Scientist: The target is the UPF0303 protein SCO2848 from Streptomyces coelicolor: MSTAPTAPTVAELEEQERRLVFRRFTNDDAWALGSLLVELAREREAPVAIDIHRAGQQLFHAALPGSAPDNDAWIARKRRVVERYGSASYLVGSRFRAKGTTFEESSRLDPDAYAAHGGSFPVTVAGVGVVGAVTVSGLPQVEDHRLVVEALERFIGE

The starting design is a 63-residue minibinder: VEELLRGYDEEYGHSLRSFLSQARASGDPAAVRKAKRIGRKYNEALAEEQPEAYRALLELIDQ

Modelled complex:
Amino acid sequence: MSTAPTAPTVAELEEQERRLVFRRFTNDDAWALGSLLVELAREREAPVAIDIHRAGQQLFHAALPGSAPDNDAWIARKRRVVERYGSASYLVGSRFRAKGTTFEESSRLDPDAYAAHGGSFPVTVAGVGVVGAVTVSGLPQVEDHRLVVEALERFIGE
Amino acid sequence: VEELLRGYDEEYGHSLRSFLSQARASGDPAAVRKAKRIGRKYNEALAEEQPEAYRALLELIDQ
């Protein structure tokens, strides 16, 4: 196999969502998580936009050099998938592909409003459920997903 | 390029094109070289799963 990591399987993606759960998620947590994402993206020179929503409110946004307004449109479309399915946008897309189809072919949702591309991940609070989403746009979809997951692993494991 | 990515990663096709376009419009050759280096770095994520997209994106980067 190549030296690059292989794309995660549906089972691996499901395990991430079971593990990456918050005890609480306040406005201060959103600032801290968003700031960590900015730090990670800057270290990697990633030309991304970053967004954190909770309960319909944008709690954090950063547009790093090289990002564009189109990235914010993709963020909204990916976040809507998390809001609709309660699952990471990459996991939703991966489930369709695992069944031999695509989200675009089979979901019956408006592709101008929803996109099951990697990079949006549910903010899940134990005992409550999904309360929001953290989203990155600007890298290949598996890399957008990985960047969000790395930030969550560091944040929650602290 | 977009046609090859439409089935998997239309978002990234748009993002990379926009990123390179911003650098080229800046008038700074160093910014263009940096954008190309970064584009090649992240393009490696496609090499195994999407080899045709990988090659098409290298052509976009090398323009």

How does it sit?

Colleague: Every structure and outcome here is computed rather than measured. On the binder's first helix, E10 and E11 lie against target W74, and E11 forms a salt bridge with target K78. Binder Y12 covers target L139 and P140, while F19 meets target P47 and G66. On the second helix, K34, R37 and I38 gather around target E45, and Y42 shares the patch under Y12. Each trial edits the best design so far, the template.

Scientist: How does Y42W alter the way the binder recognises the target?

Colleague: Predicted recognition improves slightly, and W42 enters the template. Tyrosine hydrogen-bonds to the backbone of target R44 and touches target L139 and P140. Tryptophan gives up that bond but spreads across target R44, A46, L139 and E143. Its broader ring may more than repay the loss.

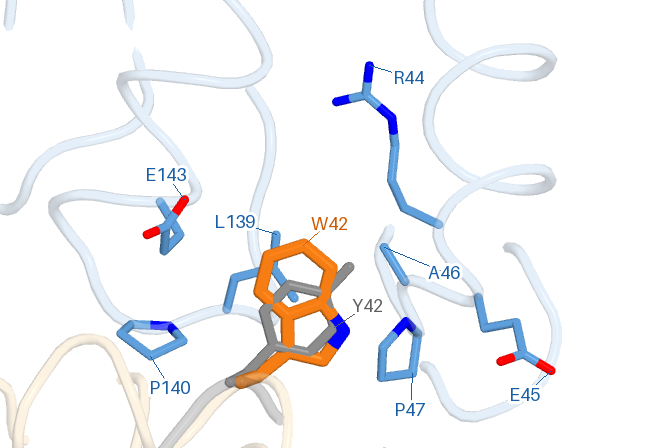
Y42W near target R44, L139 and E143, with the old side chain gray, the new one orange and target residues blue. Throughout, dashed lines are the polar contacts of just the one model drawn; the description keeps to bonds found in a majority of the models.

Scientist: Is D9G/S18L/F19V/R37D a gain-of-affinity combination?

Colleague: No, predicted affinity falls sharply. No reliable pose emerges, so the new contacts are unknown. Plausibly, valine covers target P47 less well than F19, and aspartate repels target E45 where R37 attracts it, but the edits cannot be separated.

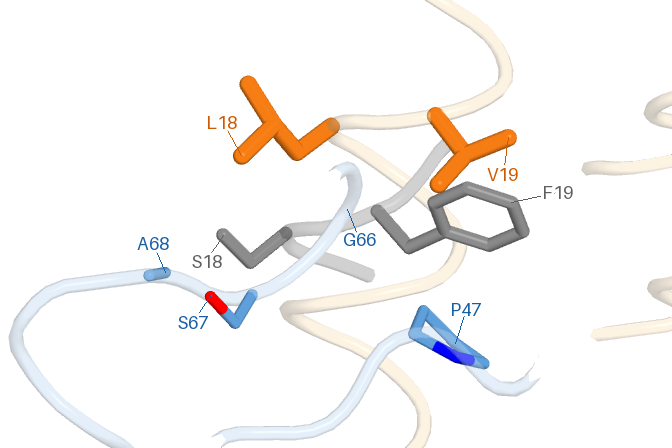
F19V and S18L beside target P47, G66 and A68.

Scientist: Tell me what Y12F/F19L/Q22R/E49D does to affinity.

Colleague: It leaves predicted affinity about the same, so the template stays. Binder F12 still covers target L139 and P140, and L19 still meets target P47 and G66, suggesting that other hydrophobic side chains can serve there. Binder R22 keeps the bond to target S67, and D49 remains peripheral.

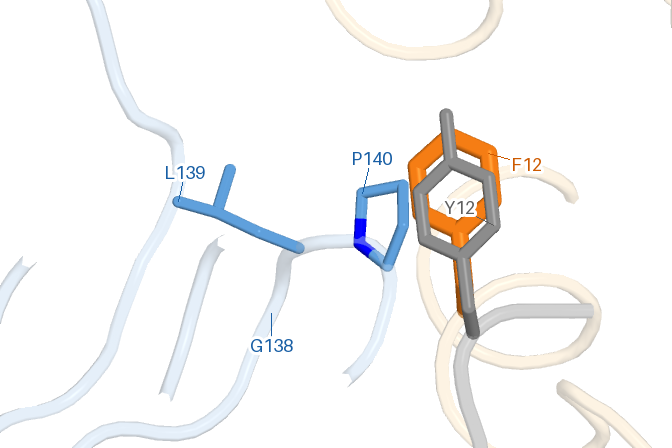
Y12F with target G138, L139 and P140.

Scientist: Is it true that E10V/W42Q/A45H/E48W would leave binding unaffected?

Colleague: No, binding is predicted to drop. Of tryptophan's partners, Q42 retains only target L139, and H45 loses alanine's contact with target P140 and E143. Binder V10 still meets target W74, and W48 finds no lasting partner. Thinner packing along the second helix is a likely cause.

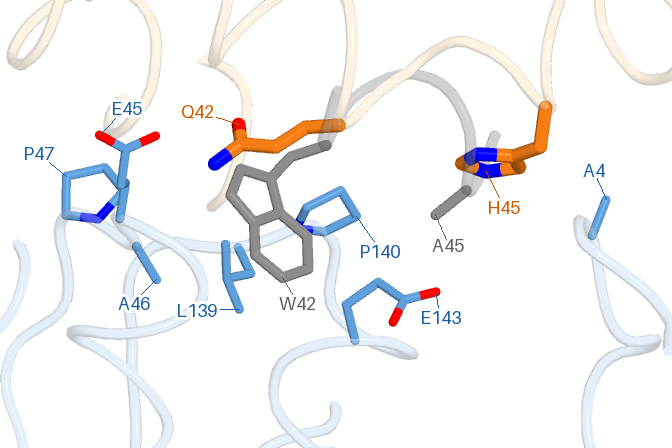
W42Q and A45H near target L139, P140 and E143.

Scientist: Say whether E49D alone hurts or helps binding.

Colleague: Neither, by prediction, and it is not kept. Glutamate only grazes target T6 and A7, and the shorter aspartate grazes target P5 and A7, so little seems to be at stake.

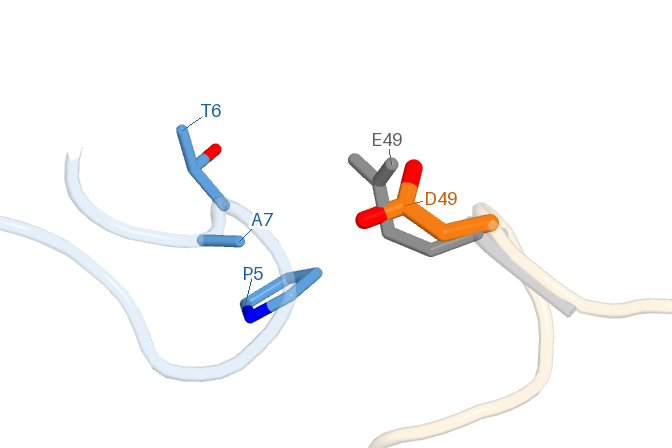
E49D beside target P5, T6 and A7.

Scientist: Evaluate Q22R/Q63E against the template.

Colleague: It probably matches the template, which stays. Binder Q22 hydrogen-bonds to the backbones of target G66 and S67, whereas arginine bonds only to the latter, so the former bond looks dispensable. Position 63 has no stable contact with either side chain.

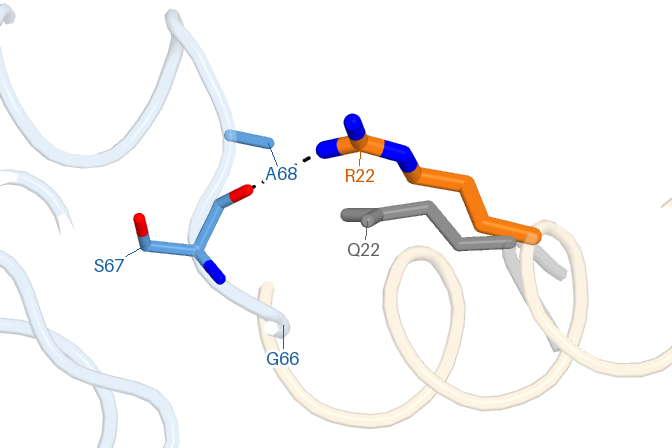
Q22R with target G66, S67 and A68.

Scientist: How does I38H/E48W alter recognition?

Colleague: Predicted recognition worsens greatly. Binder I38 rests against target E45, but histidine lies on target P47 instead, and neighbouring binder R37 loses its salt bridge to E45. Since W48 only brushes the target's N-terminus, disruption around E45 seems the likelier explanation.

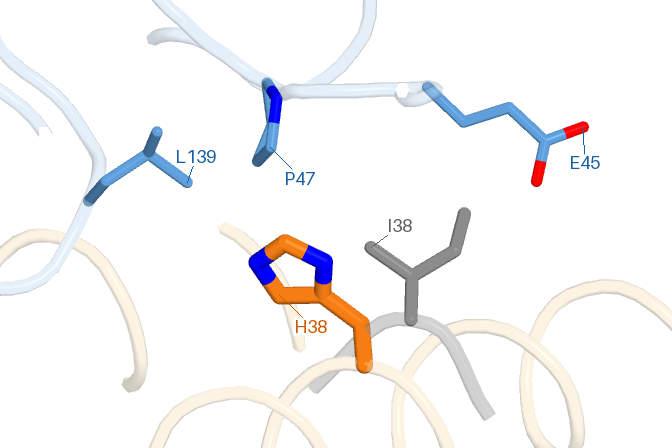
I38H near target E45, P47 and L139.

Scientist: Does Y12I/R37V bring a gain in affinity?

Colleague: No, it greatly reduces predicted affinity. Isoleucine still touches target L139 and P140, but valine cannot replace arginine's salt bridge to target E45. Binder K41 also loses its bond to the backbone of target R44. Both the lost charge and the lost ring may matter.

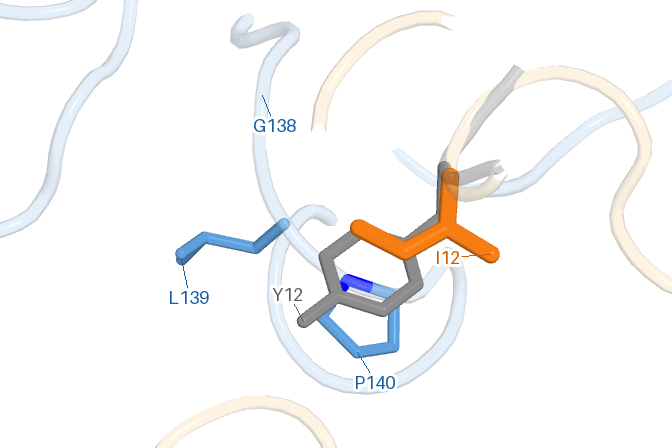
Y12I beside target G138, L139 and P140.

Scientist: Tell me what F19W does to affinity.

Colleague: It lowers predicted affinity. Both rings lie on target P47 and G66, so the extra bulk finds no new partner, while binder Y8 loses its hold on target Q141. The larger ring may shift how the binder sits, though the local contacts don't explain the drop.

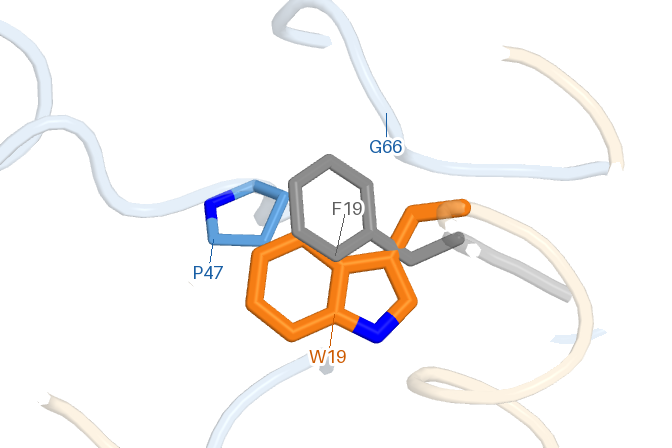
F19W with target P47 and G66.

Scientist: Would E10M/E11Y/R37N/E49I leave binding unaffected?

Colleague: No, predicted binding drops steeply, and the binder cannot be placed with confidence. In the template, E11 pairs with target K78 and R37 with target E45. Removing a salt bridge from each helix could account for this, although the other edits may contribute.

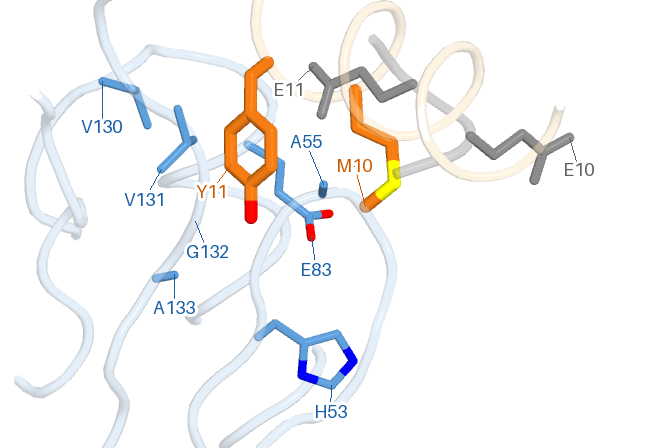
E11Y and E10M, with the old binder laid onto the new pose, near target H53, E83 and V131.

Scientist: Does E10G/Q22R hurt or help?

Colleague: It hurts predicted binding. Glutamate leans on target W74, whereas glycine hardly reaches it and generally weakens helices. Binder R22 bonds to target S67 and touches target A68. Given the earlier neutral trials containing Q22R, E10G is the likelier cause.

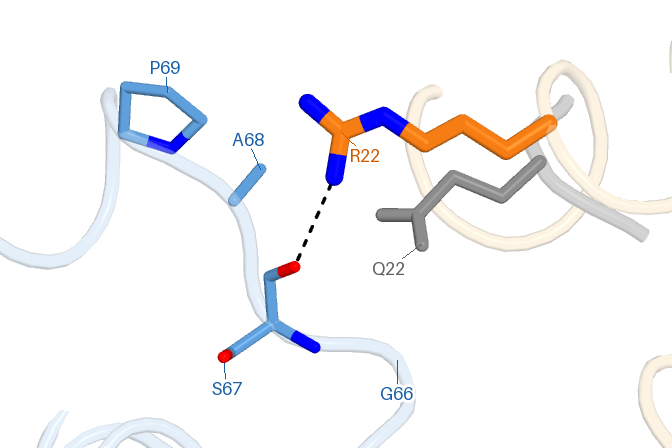
Q22R near target G66, S67, A68 and P69.

Scientist: Evaluate how D9M/Q22Y/I38R/E49Y compares with the template.

Colleague: It probably underperforms by a wide margin. Binder M9 loses aspartate's contacts with target P140 and Q141, and Y22 loses glutamine's bonds to the target backbone. A new salt bridge from R38 to target E45, and Y49 lying against target T6 and A7, apparently cannot compensate.

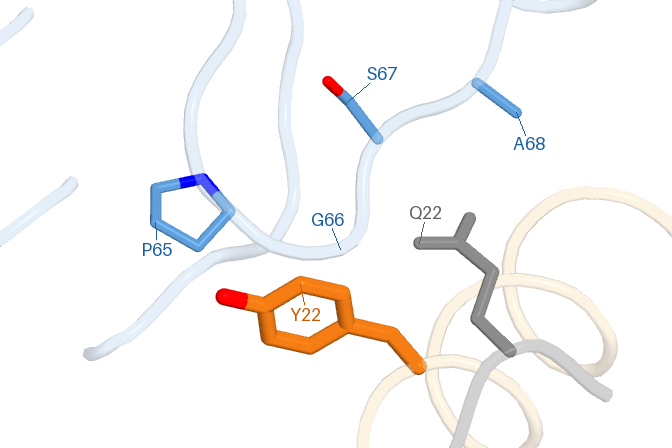
Q22Y beside target P65, G66 and S67.

Scientist: How does Y8V/E10Q/F19M/K41W change recognition?

Colleague: Recognition worsens in the prediction. Binder Q10 and M19 keep their predecessors' partners, but V8 nearly lets go of target Q141, and W41 lacks lysine's bond to the backbone of target R44. Those losses may explain the decline.

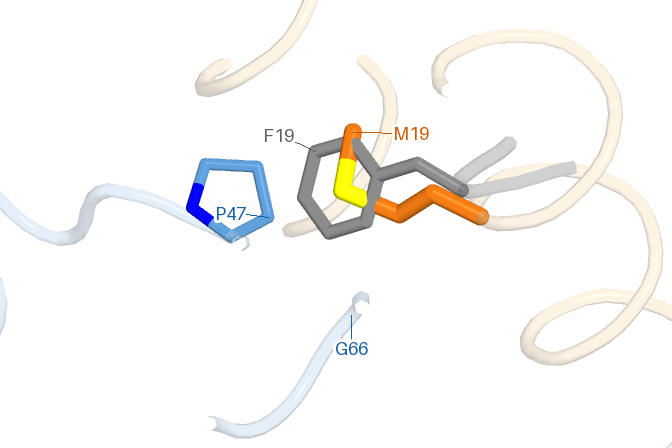
F19M with target P47 and G66.

Scientist: Is L46F/E49D a gain-of-affinity pair?

Colleague: Yes, predicted affinity improves, and both edits join the template. Like leucine, F46 rests on target P140, while D49 has no lasting contact. Because E49D alone is neutral, L46F probably supplies the gain, perhaps because aromatic rings stack well against proline.

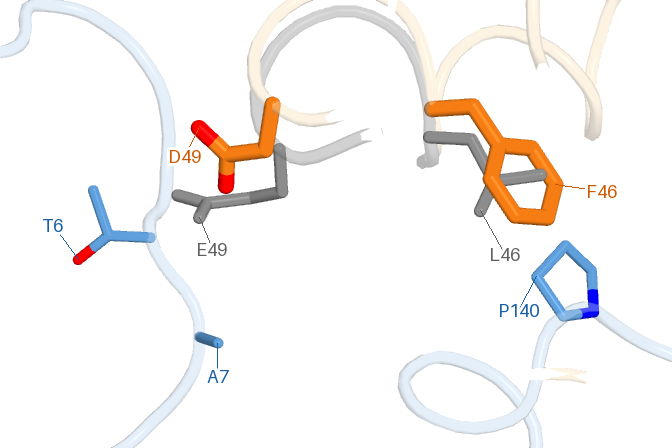
L46F and E49D near target T6, A7 and P140.

Scientist: Tell me what G13L/Q22R/N43T/Q63E does to affinity.

Colleague: It raises predicted affinity, and all four edits are carried forward. Binder R22 trades glutamine's contact with target G66 for A68, keeping the bond to target S67. The others make no steady contact, so the interface offers little explanation. Q22R/Q63E is neutral on the earlier template, which points to G13L or N43T. Replacing glycine might stabilise the first helix.

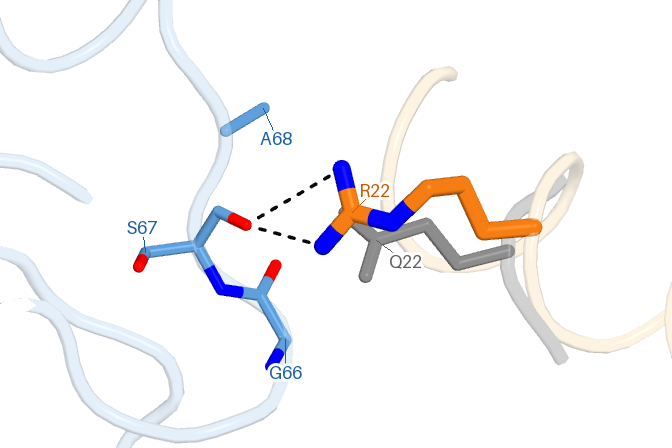
Q22R beside target G66, S67 and A68.

Scientist: Is it true that E11Q/S15L would leave binding unaffected?

Colleague: Yes, predicted binding is essentially unaffected, and the template stays. Glutamine exchanges the salt bridge to target K78 for a hydrogen bond, and also bonds to target D144, whose negative charge sits close to glutamate's. Leucine loses serine's bond to target N71 but adds packing against target D70, N71 and W74. The gains and losses may cancel.

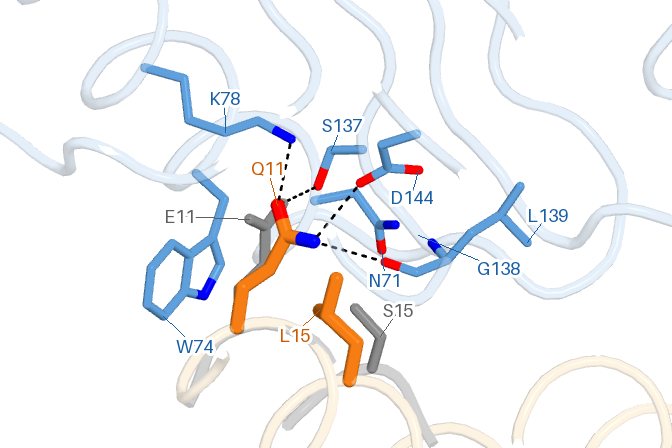
E11Q and S15L among target N71, W74, K78 and D144.

Scientist: Say whether K36R hurts or helps.

Colleague: Neither, as modelled, so K36 remains. The edit preserves the positive charge, and neither side chain holds on to the target.

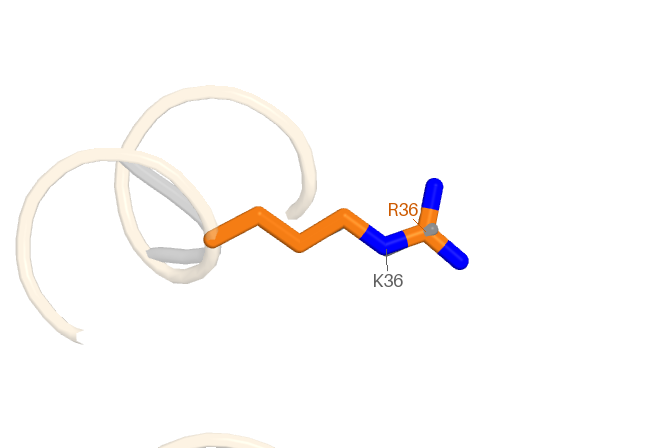
K36R, with no target residue close enough to be drawn.

Scientist: Evaluate Y12F/W42Y against the template.

Colleague: It probably underperforms. Binder F12 keeps tyrosine's partners, while Y42 regains the backbone bond to target R44 but stops packing against target R44 and E143. This fits the earlier slight preference for tryptophan, although Y12F may share the cost.

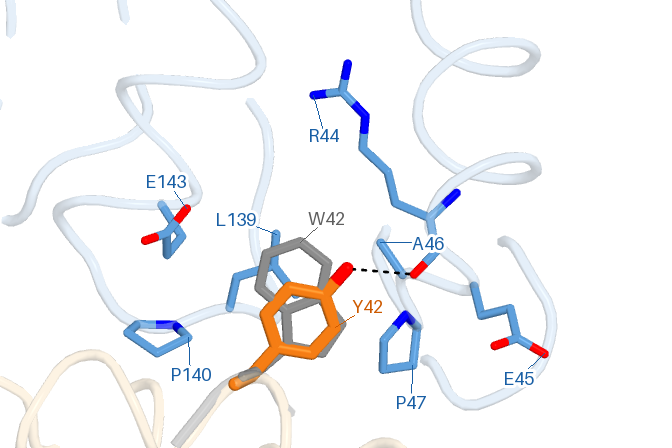
W42Y near target R44, L139, P140 and E143.

Scientist: How does E11H/R22Q/I38Y/W42H alter recognition?

Colleague: Predicted recognition becomes far worse. Binder H11 makes hydrogen bonds but lacks the salt bridge to target K78, and Q22 bonds to target G66 instead of S67. Binder Y38 leaves target E45, R37 loses its bridge there, and H42 no longer covers target R44 and A46. The new polar contacts seem a poor exchange.

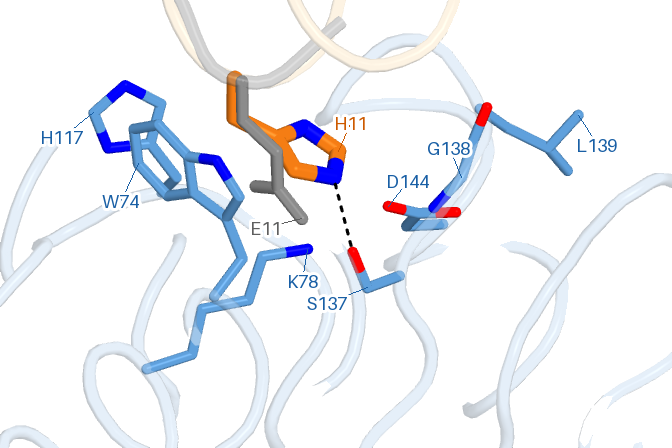
E11H among target W74, K78, S137 and D144.

Scientist: Which design is best overall?

Colleague: The one carrying G13L/Q22R/Y42W/N43T/L46F/E49D/Q63E, predicted to be far better than the start, with a confidently modelled interface: VEELLRGYDEEYLHSLRSFLSRARASGDPAAVRKAKRIGRKWTEAFAEDQPEAYRALLELIDE

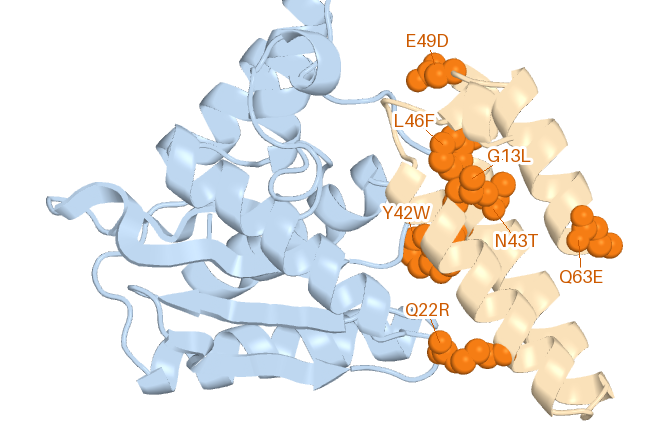
The final complex, with the target pale blue, the binder pale orange and side chains that differ from the start as orange spheres.

Scientist: What does this target want from a binder?

Colleague: The predictions favor aromatic cover over the target's L139 and P140 patch, supplied by binder Y12, W42 and F46. They also favor R37 and I38 beside target E45. Every trial replacing either fares far worse, though always with other edits present.

Elsewhere, they favor keeping binder Y8 and D9 against target Q141, K41 at the backbone of target R44, and a side chain at position 10 that reaches target W74. Position 11 suits glutamate, or glutamine alongside L15, to engage target K78 and S137. Position 19 suits a moderately sized hydrophobic group over target P47, and position 22 accepts glutamine or arginine as a hydrogen-bond donor to the target backbone. Away from the interface, L13 and T43 are worth keeping together.

The predictions argue against tryptophan at 19 and, less directly, against glycine at 10, smaller polar residues at 42, and anything that breaks the salt bridge between binder R37 and target E45.